# Mutating a minibinder against an HK97 gp10 family phage protein

The starting design is a 63-residue minibinder that lays two helices against its target, an HK97 gp10 family phage protein from Clostridioides.

Target sequence: MSMEWNGFSELQQKLENLEKKVSNEIVDKALDGGSEVLLNGQKETVSVLTGNLLQSLGTFDKKGSGANKKVNVGIAHNQNRAATYGYYQEYGTTKMAGTSWMRRAWNMKIGEASSKIKEVLKESLKR

Starting binder: NPKRPPKGSTKEELLEYANELADEADDLIDEMERSGSKSDAQVDRLADILADLIVTIMDLMMQ

Modelled complex:
């Protein structure tokens, strides 16, 4: 394992606190908008992107387990995605393909995705 | 926002950046709650911080 992520545990707690202050619905809508830009309309974009955010936090603490679904709820609250996400984390072929397209979309679309996420957040925060 | 680490930064650098963004977001939300104020500038600033935070977390996931 890389150096223990004391900052990561702290970040996870900060993200959980922020989610309580910022509605789950608002965060989910922002992720939907950003993932749409990154995937250009692929049907499973939201669950892959949201699942990756959840698993990143869970992976730093422990490797793919059913408990990740409940611990990772802090950033995204779509419960259906946890099962799919666990599969991606443990099997390289599907995970590699998903990660590869995300990196390419990231490199090409990061600015647009960020702007879309900001737009959705701004609209939602107005109430 | 703090200065975003350049592309190719280490996980530790991105993690530190994410922590700073989370702190700034938390501080701004607390300020908005205490003042009862929700100006266009505050909303824009908060949205910018949160968007950058989400993007930074996605970058961490791909490391």
């Amino acid at each position: 394992m890389s150096m223990e992520w004391n900052g990561f545990s702290e970040l996870q707690q900060k993200l959980e606190n922020l989610e309580k202050k910022v509605s789950n619905e608002i965060v989910d809508k922002a992720l939907d908008g950003g993932s749409e830009v990154l995937l250009n309309g692929q049907k499973e974009t939201v669950s892959v992107l949201t699942g990756n955010l959840l698993q990143s936090l869970g992976t730093f603490d422990k490797k793919g387990s059913g408990a990740n679904k409940k611990v990772n709820v802090g950033i995204a609250h779509n419960q259906n995605r946890a099962a799919t996400y666990g599969y991606y984390q443990e099997y390289g072929t599907t995970k590699m393909a998903g990660t590869s397209w995300m990196r390419r979309a990231w490199n090409m679309k990061i600015g647009e995705a960020s702007s879309k996420i900001k737009e959705v957040l701004k609209e939602s925060l107005k109430r | 926002n703090p200065k975003r680490p350049p592309k190719g930064s280490t996980k530790e650098e991105l993690l530190e950046y994410a922590n700073e963004l989370a702190d700034e977001a938390d501080d701004l939300i607390d300020e908005m709650e205490r003042s009862g104020s929700k100006s266009d500038a505050q909303v824009d600033r908060l949205a910018d911080i949160l968007a950058d935070l989400i993007v930074t977390i996605m970058d961490l996931m791909m490391q």

The binder's first helix runs along target Leu11, Lys14, Leu18 and Lys21. Its second covers a hydrophobic surface that includes target Leu31, Trp106, Ile117 and Leu121, and forms salt bridges with Lys118 and Lys122 at the edge. All structures and outcomes here are computed predictions, not measurements. Every mutation is in the binder, and the partners a binder residue touches always belong to the target. Each candidate is built on the running best, initially the starting design.

1. What does V43I + D59E do, given that binder Val43 rests on target Lys122 and Asp59 on Trp106? The modelled interaction is about as strong as before, so the starting design stays. Ile43 also reaches Leu125 and Lys126, and Glu59 still meets Trp106. Both mutations preserve the side chain's character, which probably explains the tolerance.

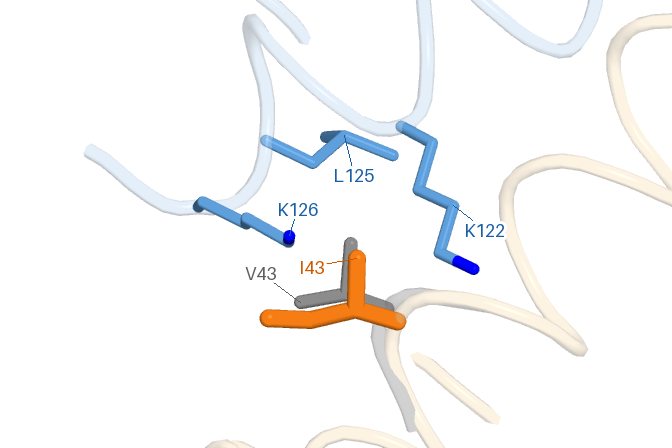
V43I beside target Lys122, Leu125 and Lys126, with the old side chain gray, the new one orange and target residues blue. Only one of the repeated predictions is pictured each time, with dashes for its possible hydrogen bonds; the text goes by what most predictions agree on, which may be fewer bonds.

2. Near the end of the second helix, Ile57 touches target Leu15 and Leu53, and Met61 also touches target Leu53. How does I57M + M61D fare? The modelled interaction gets stronger, and this becomes the running best. Met57 lies against Leu11 and Leu15, while Asp61 only grazes Lys70. Flexible methionine may fit the leucines better than branched isoleucine, but neither mutation is tested alone.

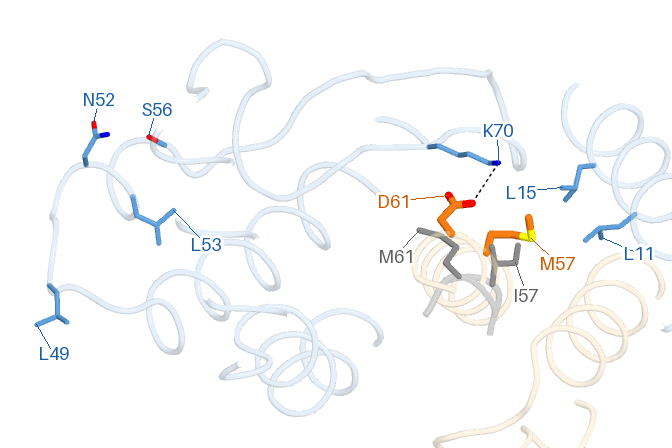
I57M + M61D with target Leu11, Leu15, Leu53 and Lys70.

3. Binder Glu12 grazes Met3, Leu15 touches Phe8, Asp23 forms a salt bridge with Lys14, and Val55 sits among Trp106, Ile110 and Ser114. What follows from E12Y + L15K + D23W + V55A? The modelled interaction weakens. Tyr12 has no steady partner and Lys15 stays on Phe8. Trp23 touches Lys14 without pairing with its charge, and Ala55 hardly reaches Trp106 and Ser114. The lost salt bridge and thinner hydrophobic contact are both plausible causes.

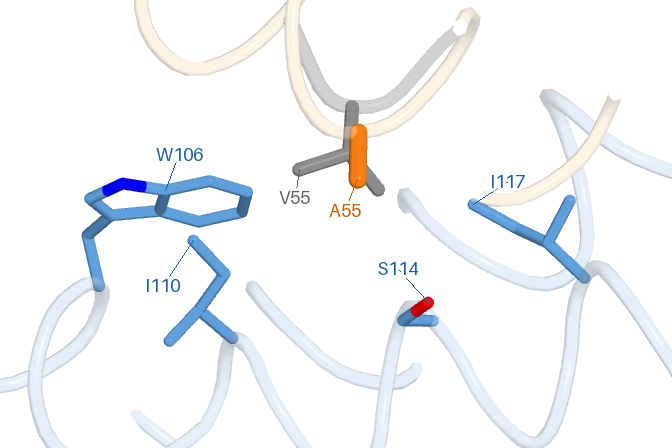
V55A with target Trp106, Ile110, Ser114 and Ile117.

4. In the first helix, Asn19 hydrogen-bonds to Lys14 and the backbone of Gly7 and Leu11, while Ile29 leans on Lys21. What is the effect of N19W + I29V? The modelled interaction is essentially unchanged, and neither mutation is kept. Trp19 lies across Glu10, Leu11 and Lys14, and Val29 still meets Lys21. The broad ring may make up for the lost hydrogen bonds.

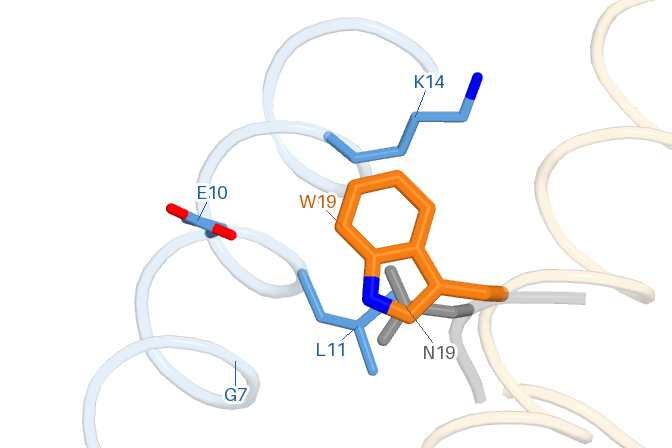
N19W with target Gly7, Glu10, Leu11 and Lys14.

5. Binder Asp23 and Asp48 pair with Lys14 and Lys118 respectively, Leu46 touches Leu125, and Ala51 sits against Ile117 and Lys118. Where does D23R + L46E + D48N + A51I lead? The modelled interaction gets far weaker. No reliable placement emerges, so there are no new contacts to explain it. Removing acids beside lysines, charging a hydrophobic contact and crowding position 51 could all contribute.

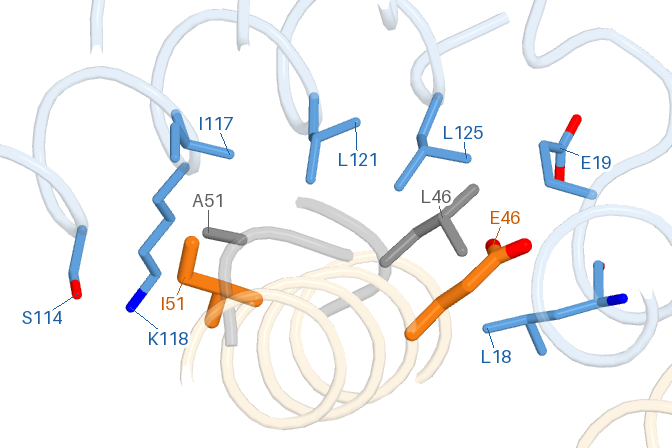
A51I and L46E with target Ile117, Lys118, Leu121 and Leu125.

6. What about D23E + L46F + V55P + M57K, where Asp23 pairs with Lys14, Leu46 meets Leu125, Val55 touches Trp106, Ile110 and Ser114, and Met57 covers Leu11 and Leu15? The result is a much weaker modelled interaction, with the binder's position left uncertain. Chemistry suggests two suspects: proline interrupts a helix's backbone hydrogen bonds, and Lys57 would put a charge against leucines.

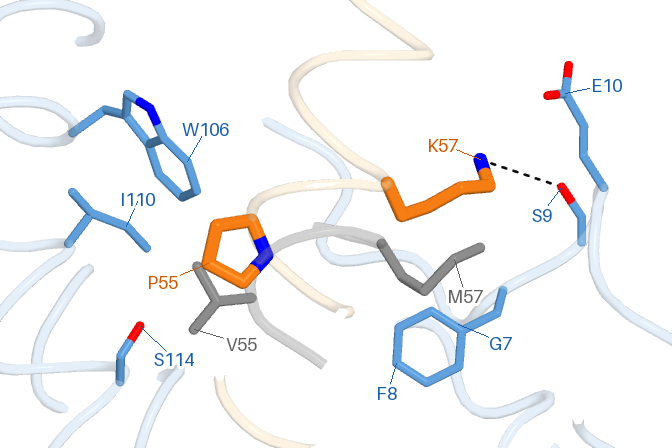
V55P and M57K with target Phe8, Trp106, Ile110 and Ser114.

7. Binder Ala22 touches Lys14, Lys38 in the loop hydrogen-bonds to the backbone of Leu125 and Arg127, Ala47 meets Leu121 and Lys122, and Met62 rests on Trp106. What does A22Q + K38Q + A47K + M62F bring? The modelled interaction weakens sharply and the binder shifts. Gln22 now meets Trp5, Gln38 meets Lys20, Lys47 lies by Lys122 and Leu125, and Phe62 contacts Leu38, Met102, Arg103 and Trp106. Long side chains replacing the alanines may prevent the original close fit.

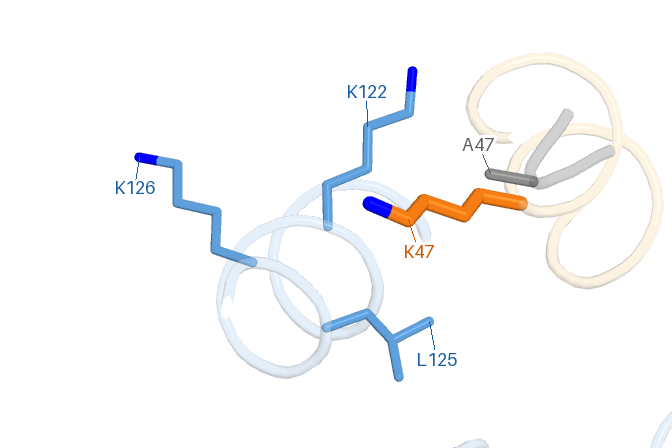
A47K with target Lys122, Leu125 and Lys126, the old binder laid onto the new pose.

8. Binder Asp26 forms a salt bridge with Lys21, and Ala51 sits against Ile117 and Lys118. How does D26M + A51T compare? The modelled interaction gets weaker, and the binder moves. Met26 settles on Glu10, Leu11 and Lys14, while Thr51 adds contact with Ser114 and a hydrogen bond to the Lys118 backbone. Losing the salt bridge may let the first helix slide, although this candidate cannot separate the two mutations.

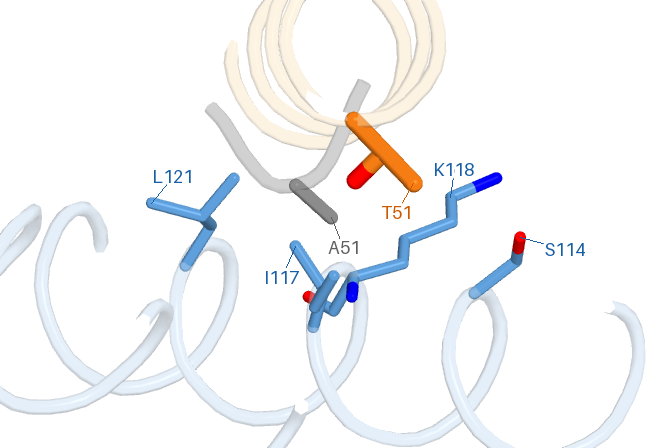
A51T with target Ser114, Ile117, Lys118 and Leu121.

9. Binder Lys38 holds the backbone of Leu125 and Arg127, Asp44 pairs with Lys118 and Lys122, Asp61 grazes Lys70, and Met62 touches Trp106. What comes of K38T + D44R + D61I + M62S? A far weaker modelled interaction results, with no dependable arrangement to inspect. Arg44 may be repelled by the target's lysines, and Ser62 is probably too short to cover Trp106.

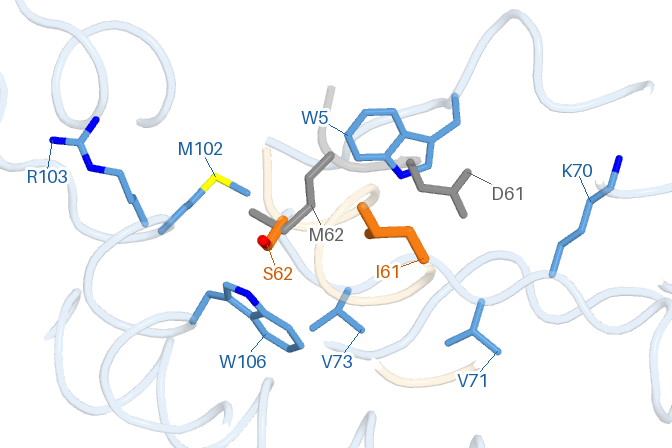
D61I and M62S with target Lys70, Met102, Arg103 and Trp106.

10. What happens with E12A + V43I + A51T + D59E, when Glu12 grazes Met3, Val43 touches Lys122 and Leu125, Ala51 meets Ile117 and Lys118, and Asp59 lies on Trp106? The modelled interaction holds about level, and the running best stays. Ala12 has no steady partner, Ile43 meets Leu125 and Lys126, Thr51 again bonds to the Lys118 backbone, and Glu59 keeps Trp106. Threonine's tolerance here points to D26M as the likelier problem in candidate 8.

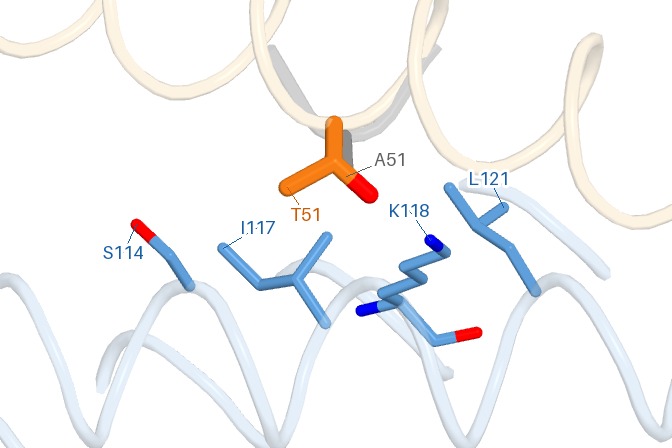
A51T beside target Ser114, Ile117, Lys118 and Leu121.

11. Binder Ala25 touches Leu18, Ile54 sits on Leu31 and Ile117, Asp59 meets Trp106, and Leu60 has no steady partner. How does A25G + I54R + D59E + L60I fare? The modelled interaction strengthens, and all four mutations enter the running best. Arg54 runs along Leu15, Leu31 and Lys70, forms a salt bridge with Glu19 and hydrogen-bonds to the Ala67 backbone. Ile60 gains Phe8, while Gly25 and Glu59 only brush their partners. Arginine plausibly suits this site because its stem covers leucines while its charged tip finds polar partners, though its share is not isolated.

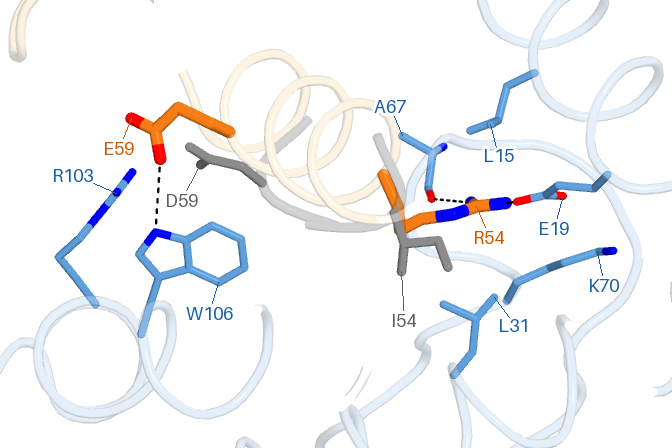
I54R and D59E with target Leu15, Glu19, Leu31, Ala67, Lys70 and Trp106.

12. Binder Val43 now touches Leu125 and Lys126, Arg54 has its network around Glu19, Met57 spans Phe8, Leu11, Gln12, Leu15 and Ala67, and Met62 meets Trp106. What does V43I + R54I + M57I + M62A do? It makes the modelled interaction far weaker. Ile43 keeps Lys126, Ile54 returns to Leu31 and Ile117, Ile57 retains only Leu15, and Ala62 loses steady contact. The combined losses at binder positions 54, 57 and 62 probably account for the drop.

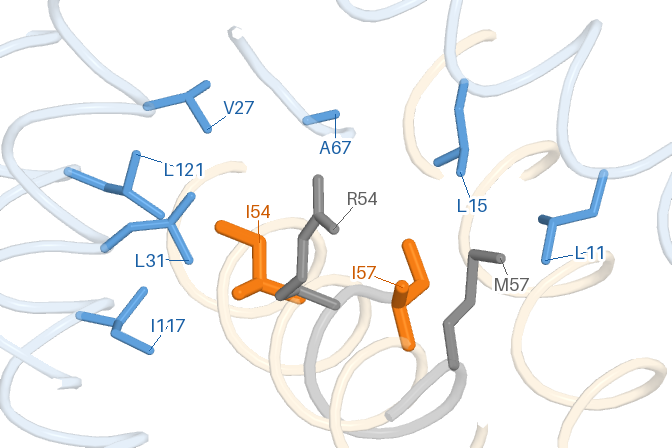
R54I and M57I with target Leu11, Leu15, Leu31, Ala67 and Ile117.

13. Binder Ala22 touches Lys14, Ala47 meets Leu121 and Lys122, and Asp44 and Asp48 pair with Lys126 and Lys122 respectively. Where does A22E + D44L + A47P + D48S lead? The modelled interaction becomes much weaker, with the binder displaced. Glu22 contacts Lys14, Leu15 and Leu18, Leu44 grazes Lys122, Pro47 spreads to Lys118 and Leu125, and Ser48 touches Lys118. The second helix loses its salt bridges to these lysines, and proline may also distort it.

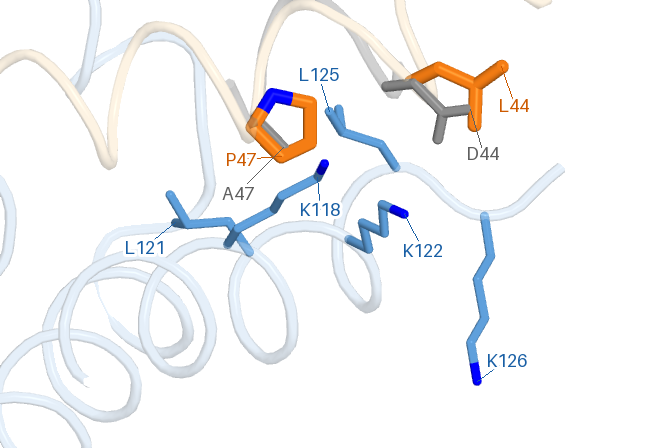
A47P and D44L with target Lys118, Leu121, Lys122, Leu125 and Lys126.

14. What is the effect of A22P + K38Y + D48S + V55A, given that Ala22 touches Lys14, Lys38 bonds to the Leu125 backbone, Asp48 pairs with Lys122, and Val55 meets Trp106, Ile110 and Ser114? The modelled interaction gets weaker. Pro22 touches Leu11 and Lys14, Tyr38 only skims Leu125, Ser48 hydrogen-bonds to Lys118, and Ala55 keeps just Ile110. These thinner contacts at binder positions 38, 48 and 55, with possible strain from proline, likely add up.

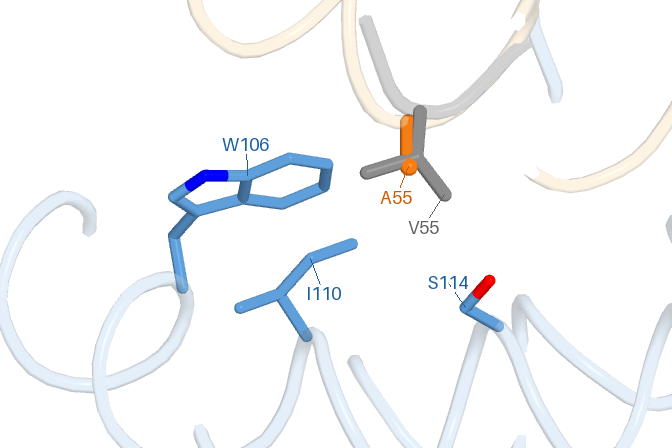
V55A with target Trp106, Ile110 and Ser114.

15. Binder Asp26 touches Leu18 and pairs with Lys21, while Val43 rests on Leu125 and Lys126. What follows from D26M + V43I? The modelled interaction weakens greatly as the binder shifts. Met26 again moves to Glu10, Leu11 and Lys14, and Ile43 adds Lys122. Since candidates 1 and 10 tolerate V43I, the likely cause is losing Asp26, which seems to hold the first helix in register.

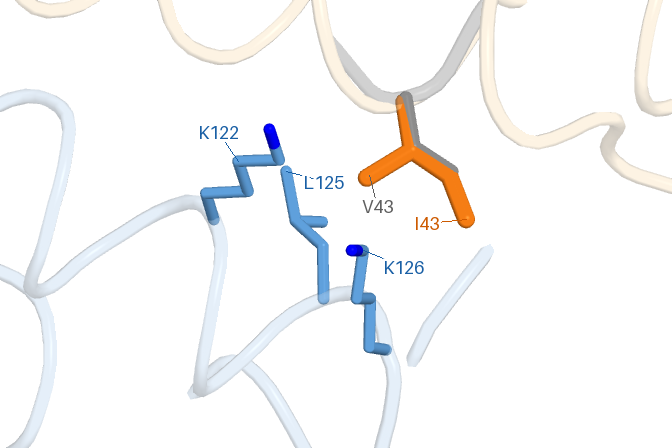
V43I with target Lys122, Leu125 and Lys126, the old binder laid onto the new pose.

16. Binder Lys38 bonds to the Leu125 backbone, Arg54 engages Glu19 and its surroundings, Glu59 grazes Trp106, and Met62 lies on that ring. How does K38R + R54I + E59D + M62N compare? The modelled interaction comes out weaker. Arg38 keeps the backbone bond, and Asp59 and Asn62 both touch Trp106, but Ile54 meets only Ile117. Losing the Arg54 network is the most evident explanation, in line with candidate 12.

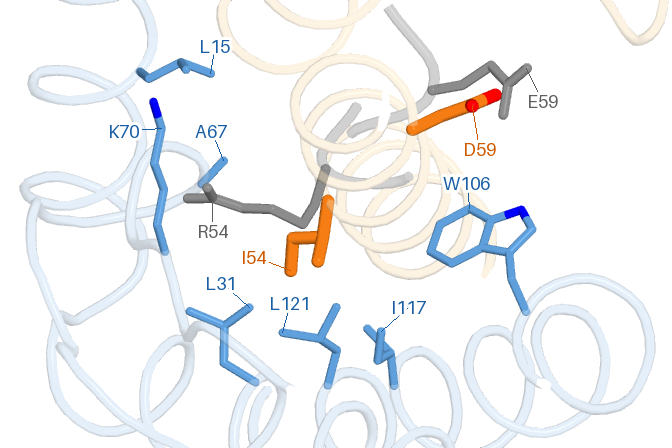
R54I and E59D with target Leu15, Leu31, Ala67, Lys70, Trp106 and Ile117.

17. Binder Ala18 touches Leu11, Asp48 pairs with Lys122, Leu50 sits between Val22 and Leu121, and Glu59 skims Trp106. What comes of A18W + D48W + L50W + E59V? The modelled interaction is far weaker, and the binder cannot be placed with confidence. The tryptophans may be too bulky for the interface, and one removes a salt-bridging acid, but no contacts are available to confirm a cause.

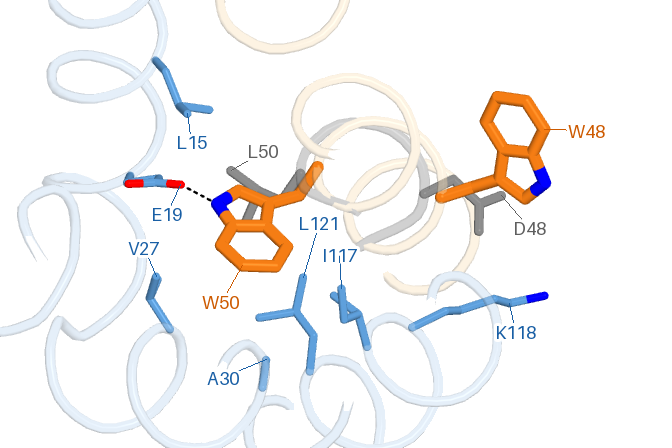
L50W and D48W with target Leu15, Glu19, Ile117, Lys118 and Leu121.

18. What does D44Y + L50F do, when Asp44 touches Lys122 and pairs with Lys126, and Leu50 meets Val22 and Leu121? The modelled interaction gets much weaker. Tyr44 keeps Lys122 but loses the salt bridge, while Phe50 adds Leu15, Leu18 and Glu19. Wider contact need not mean a better fit: the missing charge or crowding near target Glu19 could be responsible.

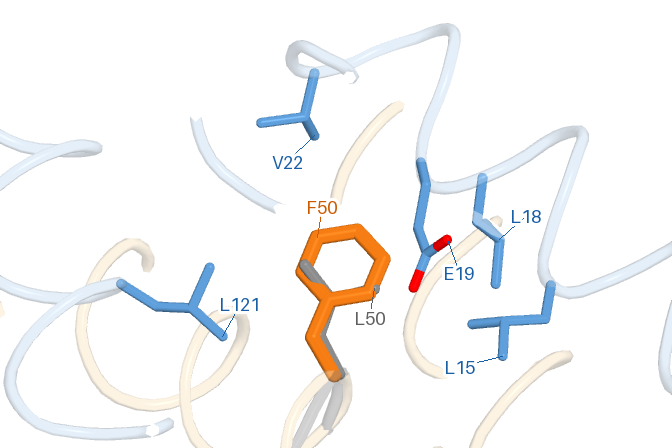
L50F with target Leu15, Leu18, Glu19, Val22 and Leu121.

The best design overall is candidate 11, carrying A25G + I54R + I57M + D59E + L60I + M61D. Its modelled interaction is far stronger than the starting design's, and its interface is predicted with confidence.

Final binder: NPKRPPKGSTKEELLEYANELADEGDDLIDEMERSGSKSDAQVDRLADILADLRVTMMEIDMQ

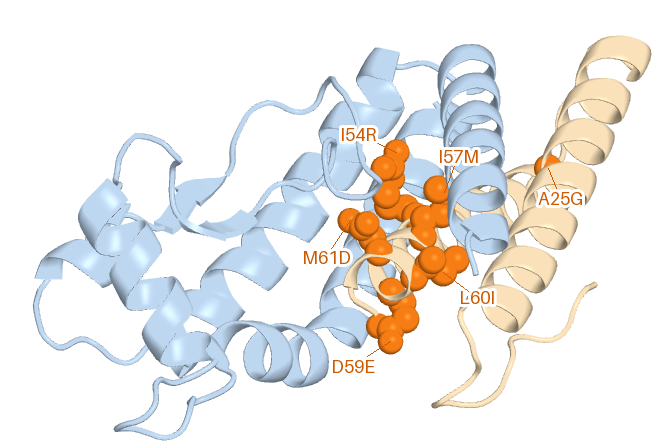
The final complex, with the target pale blue, the binder pale orange and side chains that differ from the start as orange spheres.

The predictions favor a binder with a closely fitted hydrophobic center and acids facing the target's lysines. On the second helix, they favor arginine at 54 to reach target Glu19 and the Ala67 backbone, and flexible methionine at 57 against Phe8, Leu11 and Leu15. Binder Leu50, Val55, Met58, Ile60 and Met62 supply the surrounding nonpolar contact. At the edges, binder Asp23, Asp26, Asp44 and Asp48 pair with target Lys14, Lys21, Lys126 and Lys122 respectively, with the clearest case for Asp26. Small residues appear to suit binder positions 18, 22, 47 and 51, and conservative changes at 43 and 59 are tolerated.

The predictions disfavor candidates that remove those acids, put proline in a helix, shrink Val55 or Met62, or bring bulky side chains to Leu50 and the alanine sites. Because every candidate combines mutations, these preferences remain inferences about individual positions.